Interviewer: The target is Gp0.42, with this sequence: MISAKEARQKLRELHPSEIKCEDVMAELEHLIDLSIEDNKRRVSMKVFTDQVSHTELEVVKEKLEELGYRVKYLPKGPLSNVSMITEIEINVYF

The starting binder is a nanobody, with this sequence: EVQLVESGGGLVQAGGSLRLSCAASGSYSLSHALRWYRQAPGKQRELVASIYGSGRTDYVDSVKGRFTISRDNAENTLYLQMNSLKPEDTAVYYCWDLKLALRRGNYWGQGTQVTVSS

Predicted starting complex, target first:
Amino acid sequence: MISAKEARQKLRELHPSEIKCEDVMAELEHLIDLSIEDNKRRVSMKVFTDQVSHTELEVVKEKLEELGYRVKYLPKGPLSNVSMITEIEINVYF
Amino acid sequence: EVQLVESGGGLVQAGGSLRLSCAASGSYSLSHALRWYRQAPGKQRELVASIYGSGRTDYVDSVKGRFTISRDNAENTLYLQMNSLKPEDTAVYYCWDLKLALRRGNYWGQGTQVTVSS
């Protein structure tokens, strides 16, 4: 039986995402460096739900938590009467 | 209204080399995740190479060992060194920037034509 980590890797290969985990990690690393310079303990970035898959975001969270960060995903969207979660705000605390 | 501007393409014989460049218009600083794509006539745009702020690079198998992606932060420029060129490398080459992609809209530049003759 494959591990959950192996299963997620297979899902990433079968259902490729335009924005990948590696892209998100690179941007967060940059933001964290800037926040340290500014003596802050939190960073955030926003991604669109049609550009980055749920599986890629699960991998981002796993990798950040392995490094000791606390990660929260907040759904964002317009306040219209449509069920339109179009964005996810990635919040990273340290 | 940032535009990516690719340059350095041309006509070259098989076995030759070219260096492509990508810069952004205005004062935009290129992001920490950058890619080169290419599109041959009648085909979909395909990933060629990626570079990250860590220095990590990735390549599609067909160009490994022949192409090198790099960046110069002081010049705010992305490069693709293409060696041992083959006719199948003929395509329009485009650069890609993560933060522009995250803004949505049409962020692709005009591209630069690479034509490799036998």
């Amino acid at each position: 039986m494959i591990s959950a980590k192996e299963a997620r890797q297979k899902l990433r290969e079968l259902h490729p995402s335009e924005i990948k985990c590696e892209d998100v990690m690179a941007e967060l690393e940059h933001l964290i460096d800037l926040s340290i310079e500014d003596n802050k303990r939190r960073v955030s970035m926003k991604v669109f739900t049609d550009q980055v898959s749920h599986t890629e975001l699960e991998v981002v969270k796993e990798k950040l938590e392995e490094l000791g960060y606390r990660v929260k995903y907040l759904p964002k969207g317009p306040l219209s009467n449509v069920s339109m979660i179009t964005e996810i705000e990635i919040n990273v605390y340290f | 209204e940032v535009q990516l501007v690719e340059s350095g393409g041309g006509l070259v014989q098989a076995g030759g080399s070219l260096r492509l460049s990508c810069a952004a218009s205005g004062s935009y600083s290129l992001s920490h995740a950058l890619r080169w794509y290419r599109q041959a006539p009648g085909k979909q745009r395909e990933l060629v190479a990626s570079i990250y702020g860590s220095g990590r690079t990735d390549y599609v198998d067909s160009v490994k060992g022949r192409f090198t992606i790099s960046r110069d932060n002081a010049e705010n420029t992305l490069y693709l060194q293409m060696n041992s060129l083959k006719p199948e490398d003929t395509a329009v080459y485009y650069c890609w920037d993560l933060k522009l992609a995250l803004r949505r809209g049409n962020y692709w530049g005009q591209g630069t034509q690479v034509t490799v003759s036998s």

Where do they meet?

Designer: At a largely acidic site. The target offers helical residues E22, D23, A26, E27 and H30, a strand from M45 to F48, and loop residues including E18, I19, D50 and Q51. The nanobody reaches it with all three binding loops, CDR1 to CDR3. Numbering runs sequentially along each chain and follows no antibody scheme. Every structure and outcome here is a computed prediction, with nothing measured in a lab.

Interviewer: Take the starting nanobody as the baseline. What does the substitution D58K do?

Designer: D58, in CDR2, has no stable contact with the target. With lysine there, predicted affinity rises. K58 forms a salt bridge with the target's E22, so the gain probably comes from bringing a positive charge to an acidic helix. Elsewhere, binder Y52 gains contact with target A26, and binder W96 loses target I19. This design becomes the baseline.

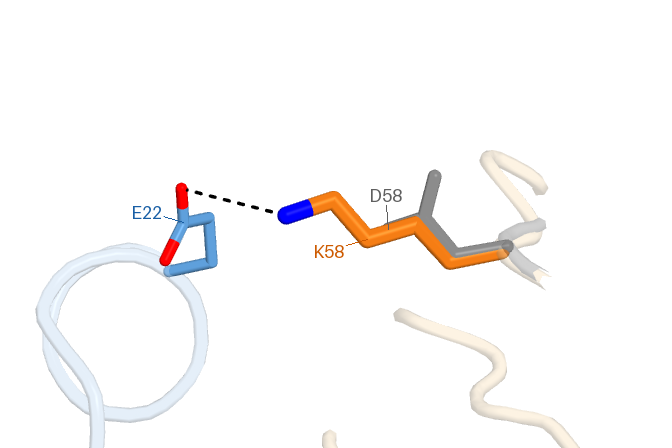
D58K near target E22, with the old side chain in gray, the new one in orange and target residues in blue. The close-ups each come from a single predicted structure, whose polar contacts are dashed; the discussion ignores those that don't recur across predictions.

Interviewer: What about L102T, in CDR3?

Designer: L102 rests against the target's I19 and V47. Threonine is predicted to be strongly deleterious, and the binder can't be placed with confidence. A shorter, polar side chain probably covers those hydrophobic residues poorly.

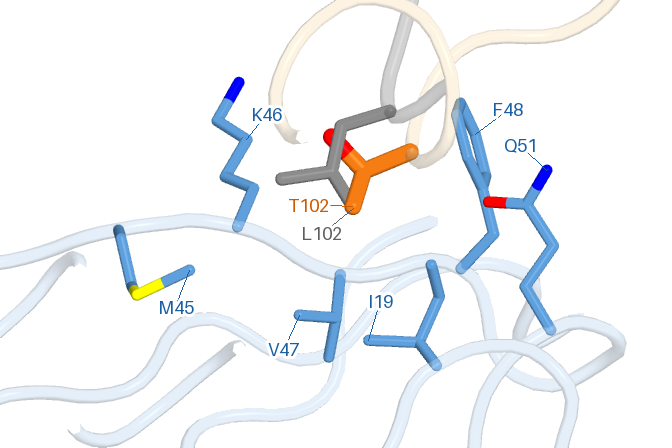
L102T with target I19, M45, K46, V47, F48 and Q51.

Interviewer: And R104Y, in the same loop?

Designer: R104 lies against target F48 and makes a salt bridge with D50. This design ranks far lower. Tyrosine holds no lasting contact, although binder W96 regains target I19. An aromatic ring apparently can't replace a side chain that supplies both packing and charge.

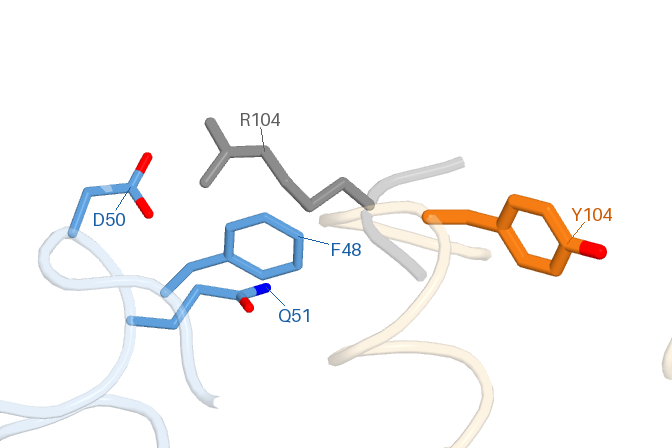
R104Y with target F48, D50 and Q51.

Interviewer: How does N106D fare?

Designer: N106 is in CDR3 but doesn't consistently touch the target. The predicted effect is negative. Aspartate makes no steady contact either, while binder W96 picks up target D23. The contacts don't explain the loss, though extra negative charge may be unwelcome near an acidic site.

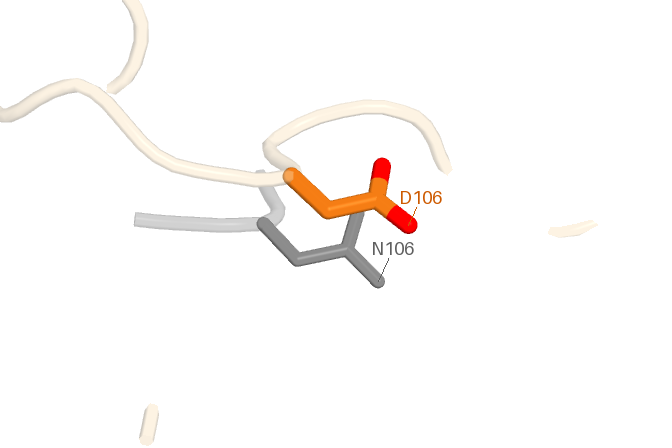
N106D, with no target residue near enough to draw.

Interviewer: Over in CDR1, what happens with H32P?

Designer: In the baseline, H32 touches A26 and H30 on the target's helix. The modelled interface improves. Proline keeps both contacts and adds E27, and binder W96 returns to target I19. Its compact ring may fit the helix well, or steady the loop. The baseline is now H32P/D58K.

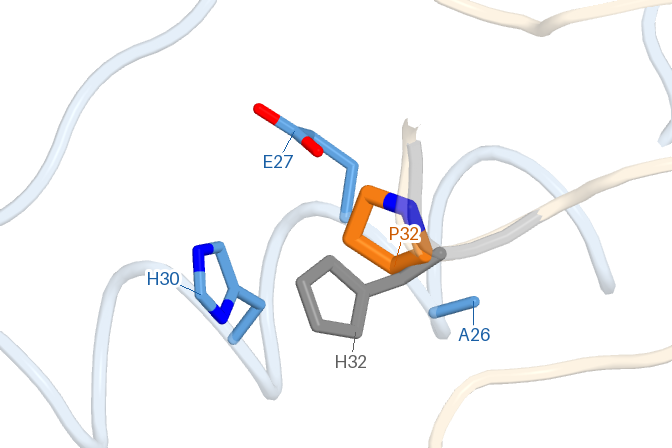
H32P with target A26, E27 and H30.

Interviewer: What does K99E do?

Designer: K99, in CDR3, lies alongside the target's E27. Predicted affinity falls. Glutamate still touches E27, but that brings two negative charges together, and their repulsion is the likely cost.

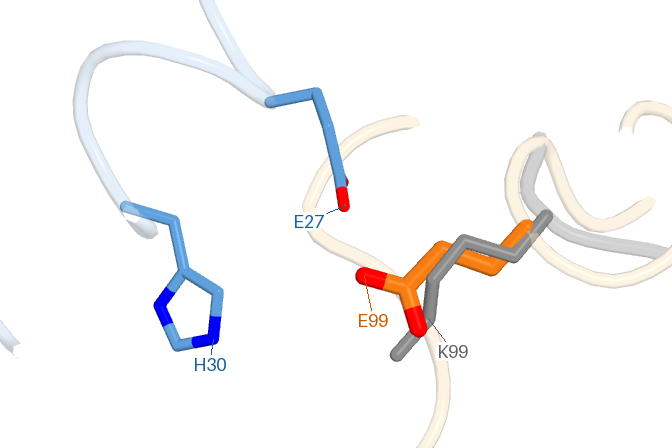
K99E beside target E27 and H30.

Interviewer: And P32W?

Designer: P32 sits against target A26, E27 and H30. Tryptophan ranks lower. It contacts A26 and H30, with a hydrogen bond to H30 and a backbone hydrogen bond to E27, and binder L98 now reaches E27 too. Those additions don't account for a loss; perhaps the bulk, or giving up proline's rigidity, outweighs them.

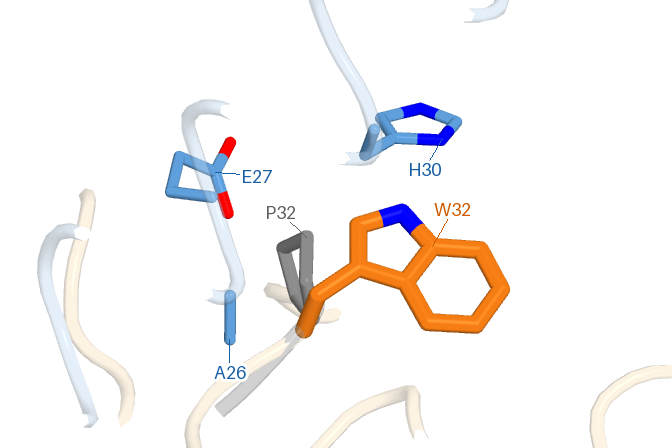
P32W with target A26, E27 and H30.

Interviewer: How about R104Q?

Designer: That replaces the arginine spanning target F48 and D50, and the modelled interface deteriorates sharply. Glutamine keeps hold of neither. It is fairly long and can form hydrogen bonds, which suggests that polarity without arginine's charge and reach is insufficient.

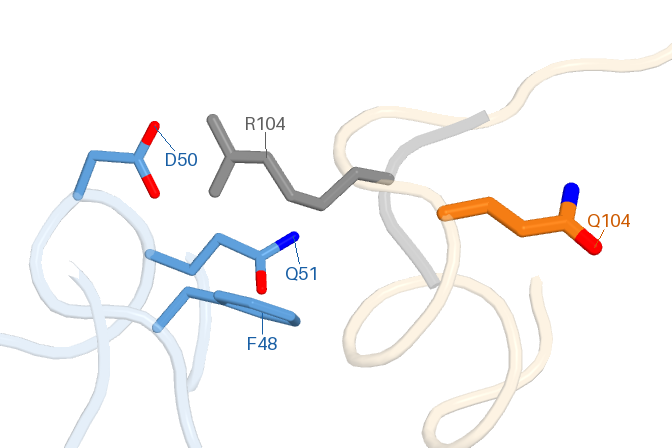
R104Q near target F48, D50 and Q51.

Interviewer: What is predicted for A33R?

Designer: A33, in CDR1, is tucked against the target's D23. The predicted effect is strongly negative, and no reliable binding arrangement emerges. Although arginine complements the helix's charge, there is probably too little room for it here.

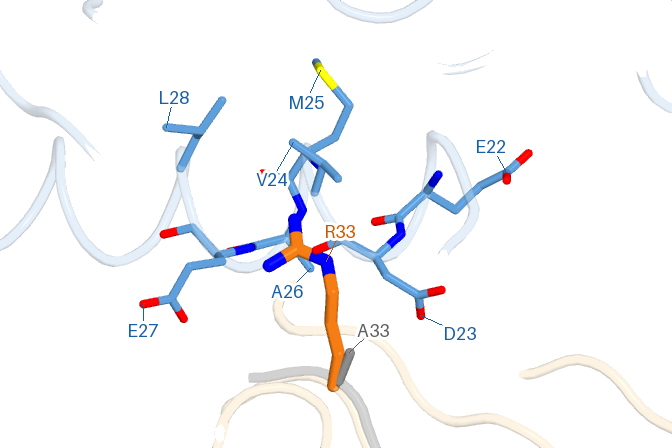
A33R overlaid on the earlier design's pose, with target E22 through L28.

Interviewer: And R104E?

Designer: The arginine leans on target F48 and pairs with D50. With its charge reversed, predicted affinity falls steeply. There is no trustworthy pose to inspect, but glutamate would be expected to repel the aspartate that arginine attracts.

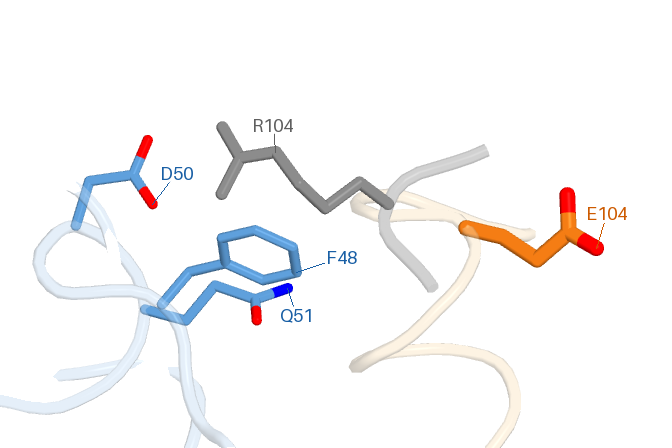
R104E overlaid on the earlier design's pose, with target F48, D50 and Q51.

Interviewer: What does R104N give?

Designer: Again the starting contacts are target F48 and D50, and the design ranks far below the baseline. Asparagine still touches F48 but has no salt bridge. That suggests touching F48 is not enough, and that the pairing with D50 matters greatly.

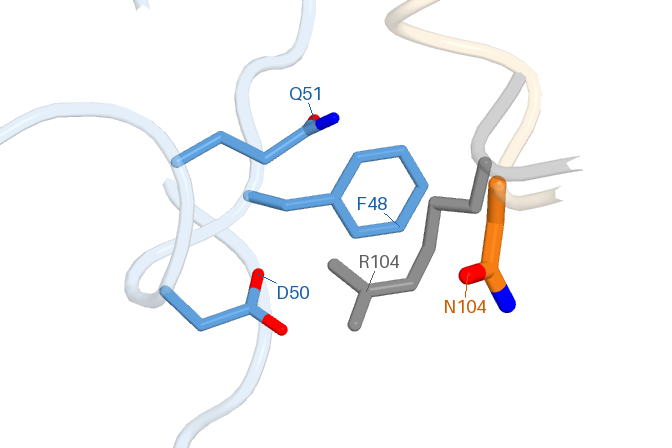
R104N beside target F48, D50 and Q51.

Interviewer: Elsewhere in CDR3, what about L98Y?

Designer: L98 nestles against the target's I19 and D23. Tyrosine is predicted to be highly deleterious. It keeps those neighbours and adds V24, E27 and M45, while binder Y52 loses target A26. The larger ring may shift the binder out of its preferred fit, so touching more residues needn't mean packing better.

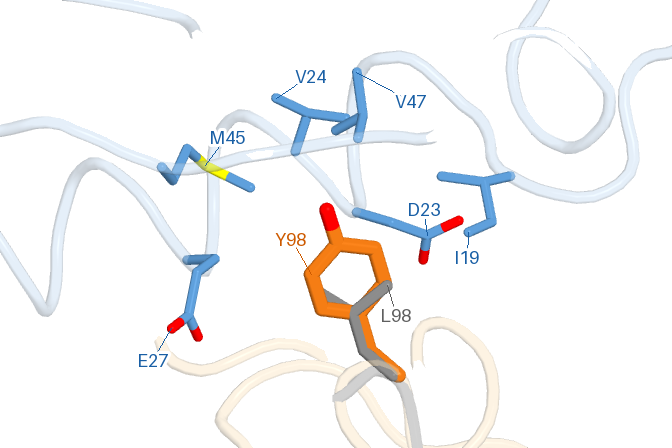
L98Y with target I19, D23, V24, E27, M45 and V47.

Interviewer: How does L102E compare with the baseline?

Designer: The leucine covers target I19 and V47. Glutamate ranks far lower, and the binder's placement becomes uncertain. Burying a charge against hydrophobic side chains is generally costly, which is a plausible cause here.

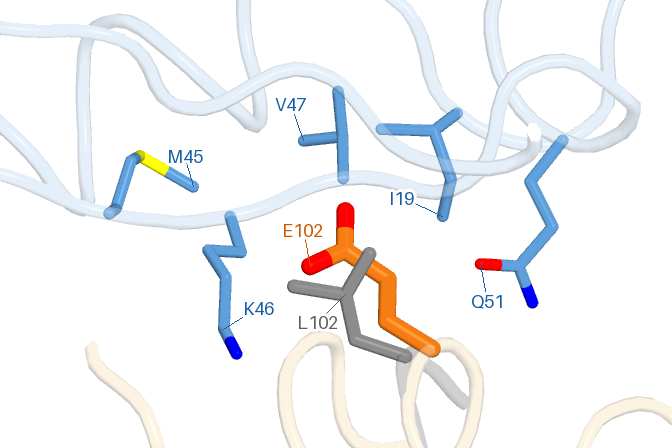
L102E overlaid on the earlier design's pose, with target I19, M45, K46, V47 and Q51.

Interviewer: And Y107G?

Designer: Y107, at the end of CDR3, hydrogen-bonds to the target's E18. The modelled interface deteriorates. Glycine has no side chain and makes no persistent contact. The missing bond may be responsible, perhaps along with a more flexible backbone.

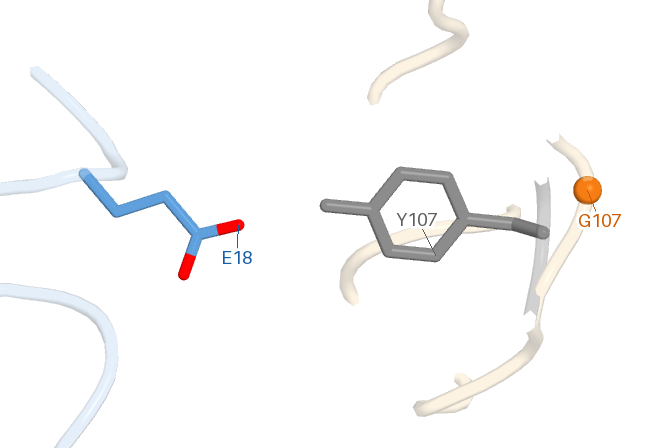
Y107G near target E18.

Interviewer: What happens with L102I?

Designer: Leucine touches both I19 and V47 on the target. Predicted affinity falls with its isomer, though less than with threonine or glutamate. Isoleucine keeps only I19, and binder W96 loses its own contact with that residue. Hydrophobic character seems to help, with leucine's shape better able to reach V47.

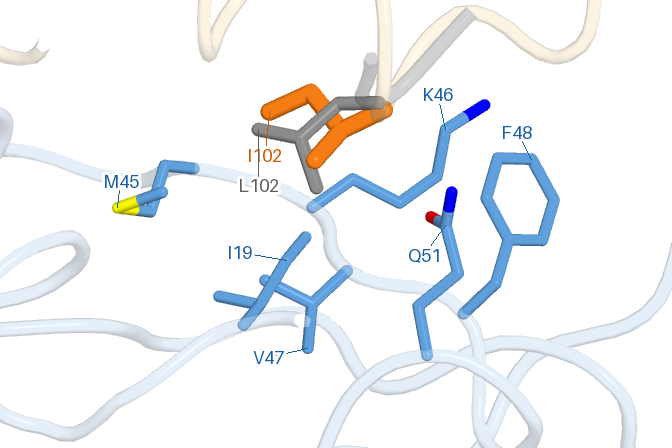
L102I with target I19, M45, K46, V47, F48 and Q51.

Interviewer: And the same exchange at position 98, L98I?

Designer: This leucine meets target I19 and D23. The predicted effect is large and negative, with no dependable pose. Isoleucine branches closer to the backbone, so together with the tyrosine result, this suggests a space that is selective about shape.

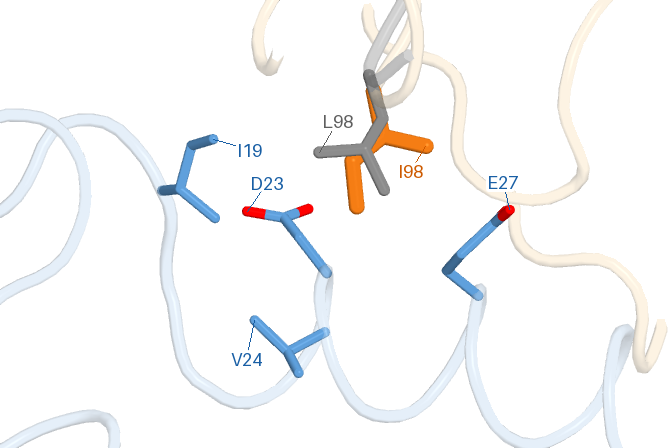
L98I with target I19, D23, V24 and E27.

Interviewer: What about P32F?

Designer: Proline contacts target A26, E27 and H30. Phenylalanine ranks much lower. It retains only H30, while binder L98 gains target E27. Histidine, tryptophan and phenylalanine all trail proline, so a compact, rigid residue seems preferable to an aromatic one. Size alone can't be the reason, since the larger tryptophan loses less.

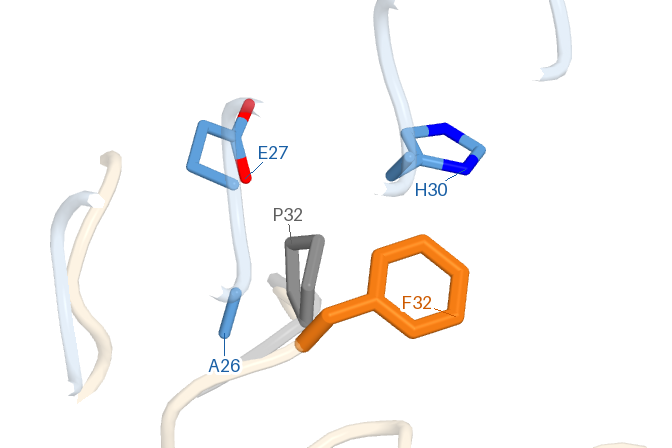
P32F beside target A26, E27 and H30.

Interviewer: How does K99R fare?

Designer: The lysine rests against target E27. Arginine is predicted to be beneficial. It preserves that packing and adds a salt bridge with E27 and a hydrogen bond to target H30. The charge is unchanged, so the gain probably reflects the reach and geometry of its guanidinium group. K99R joins the baseline.

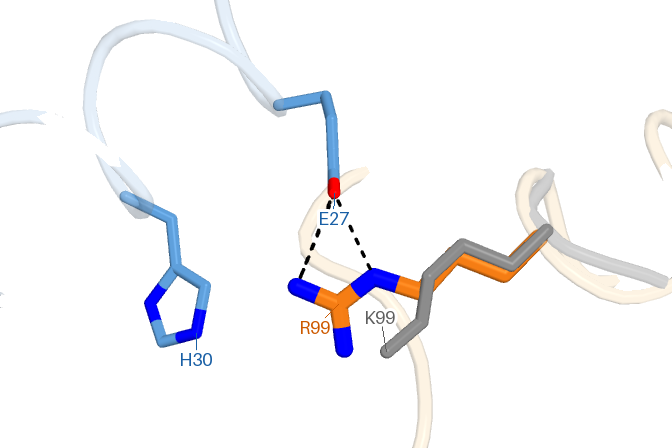
K99R with target E27 and H30.

Interviewer: Which design comes out best overall?

Designer: H32P/D58K/K99R. It ranks far higher than the starting nanobody, although confidence in its predicted interface is only moderate. Its sequence is: EVQLVESGGGLVQAGGSLRLSCAASGSYSLSPALRWYRQAPGKQRELVASIYGSGRTKYVDSVKGRFTISRDNAENTLYLQMNSLKPEDTAVYYCWDLRLALRRGNYWGQGTQVTVSS

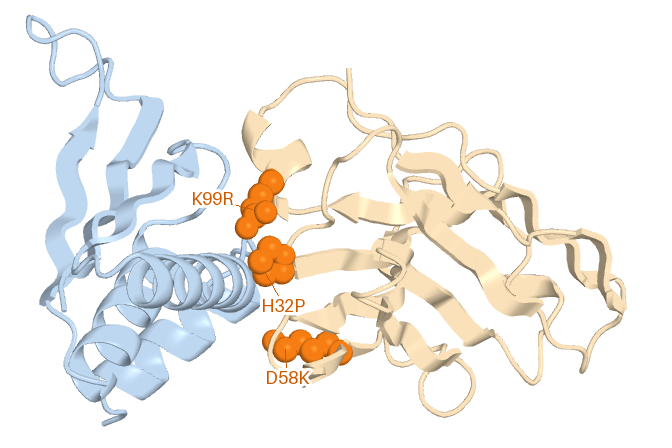
The whole final complex, with the target in pale blue, the binder in pale orange and the side chains of H32P/D58K/K99R as orange spheres.

Interviewer: So what does this target want from a binder?

Designer: The predictions favor positive side chains placed where they can reach the target's acids: lysine at binder position 58 for E22, arginine at 99 for E27 and nearby H30, and arginine at 104 for D50, with F48 alongside. They favor leucine at binder positions 98 and 102, around the target's I19, where even isoleucine falls short. Against the helix, they prefer the binder's compact P32 and A33, and they support keeping Y107 for its hydrogen bond to target E18.

Binder R35, Y52, W96 and A101 also contribute modelled contacts, including a salt bridge from R35 to target D23, but no substitution tests their importance.

The predictions disfavor acidic residues at binder positions 58, 99, 102, 104 and 106, aromatic rings at 32 and 98, and neutral replacements for R104. Positive charge also seems to need room, as A33R suggests. What they favor is a charge that can reach a specific partner while leaving the close packing undisturbed.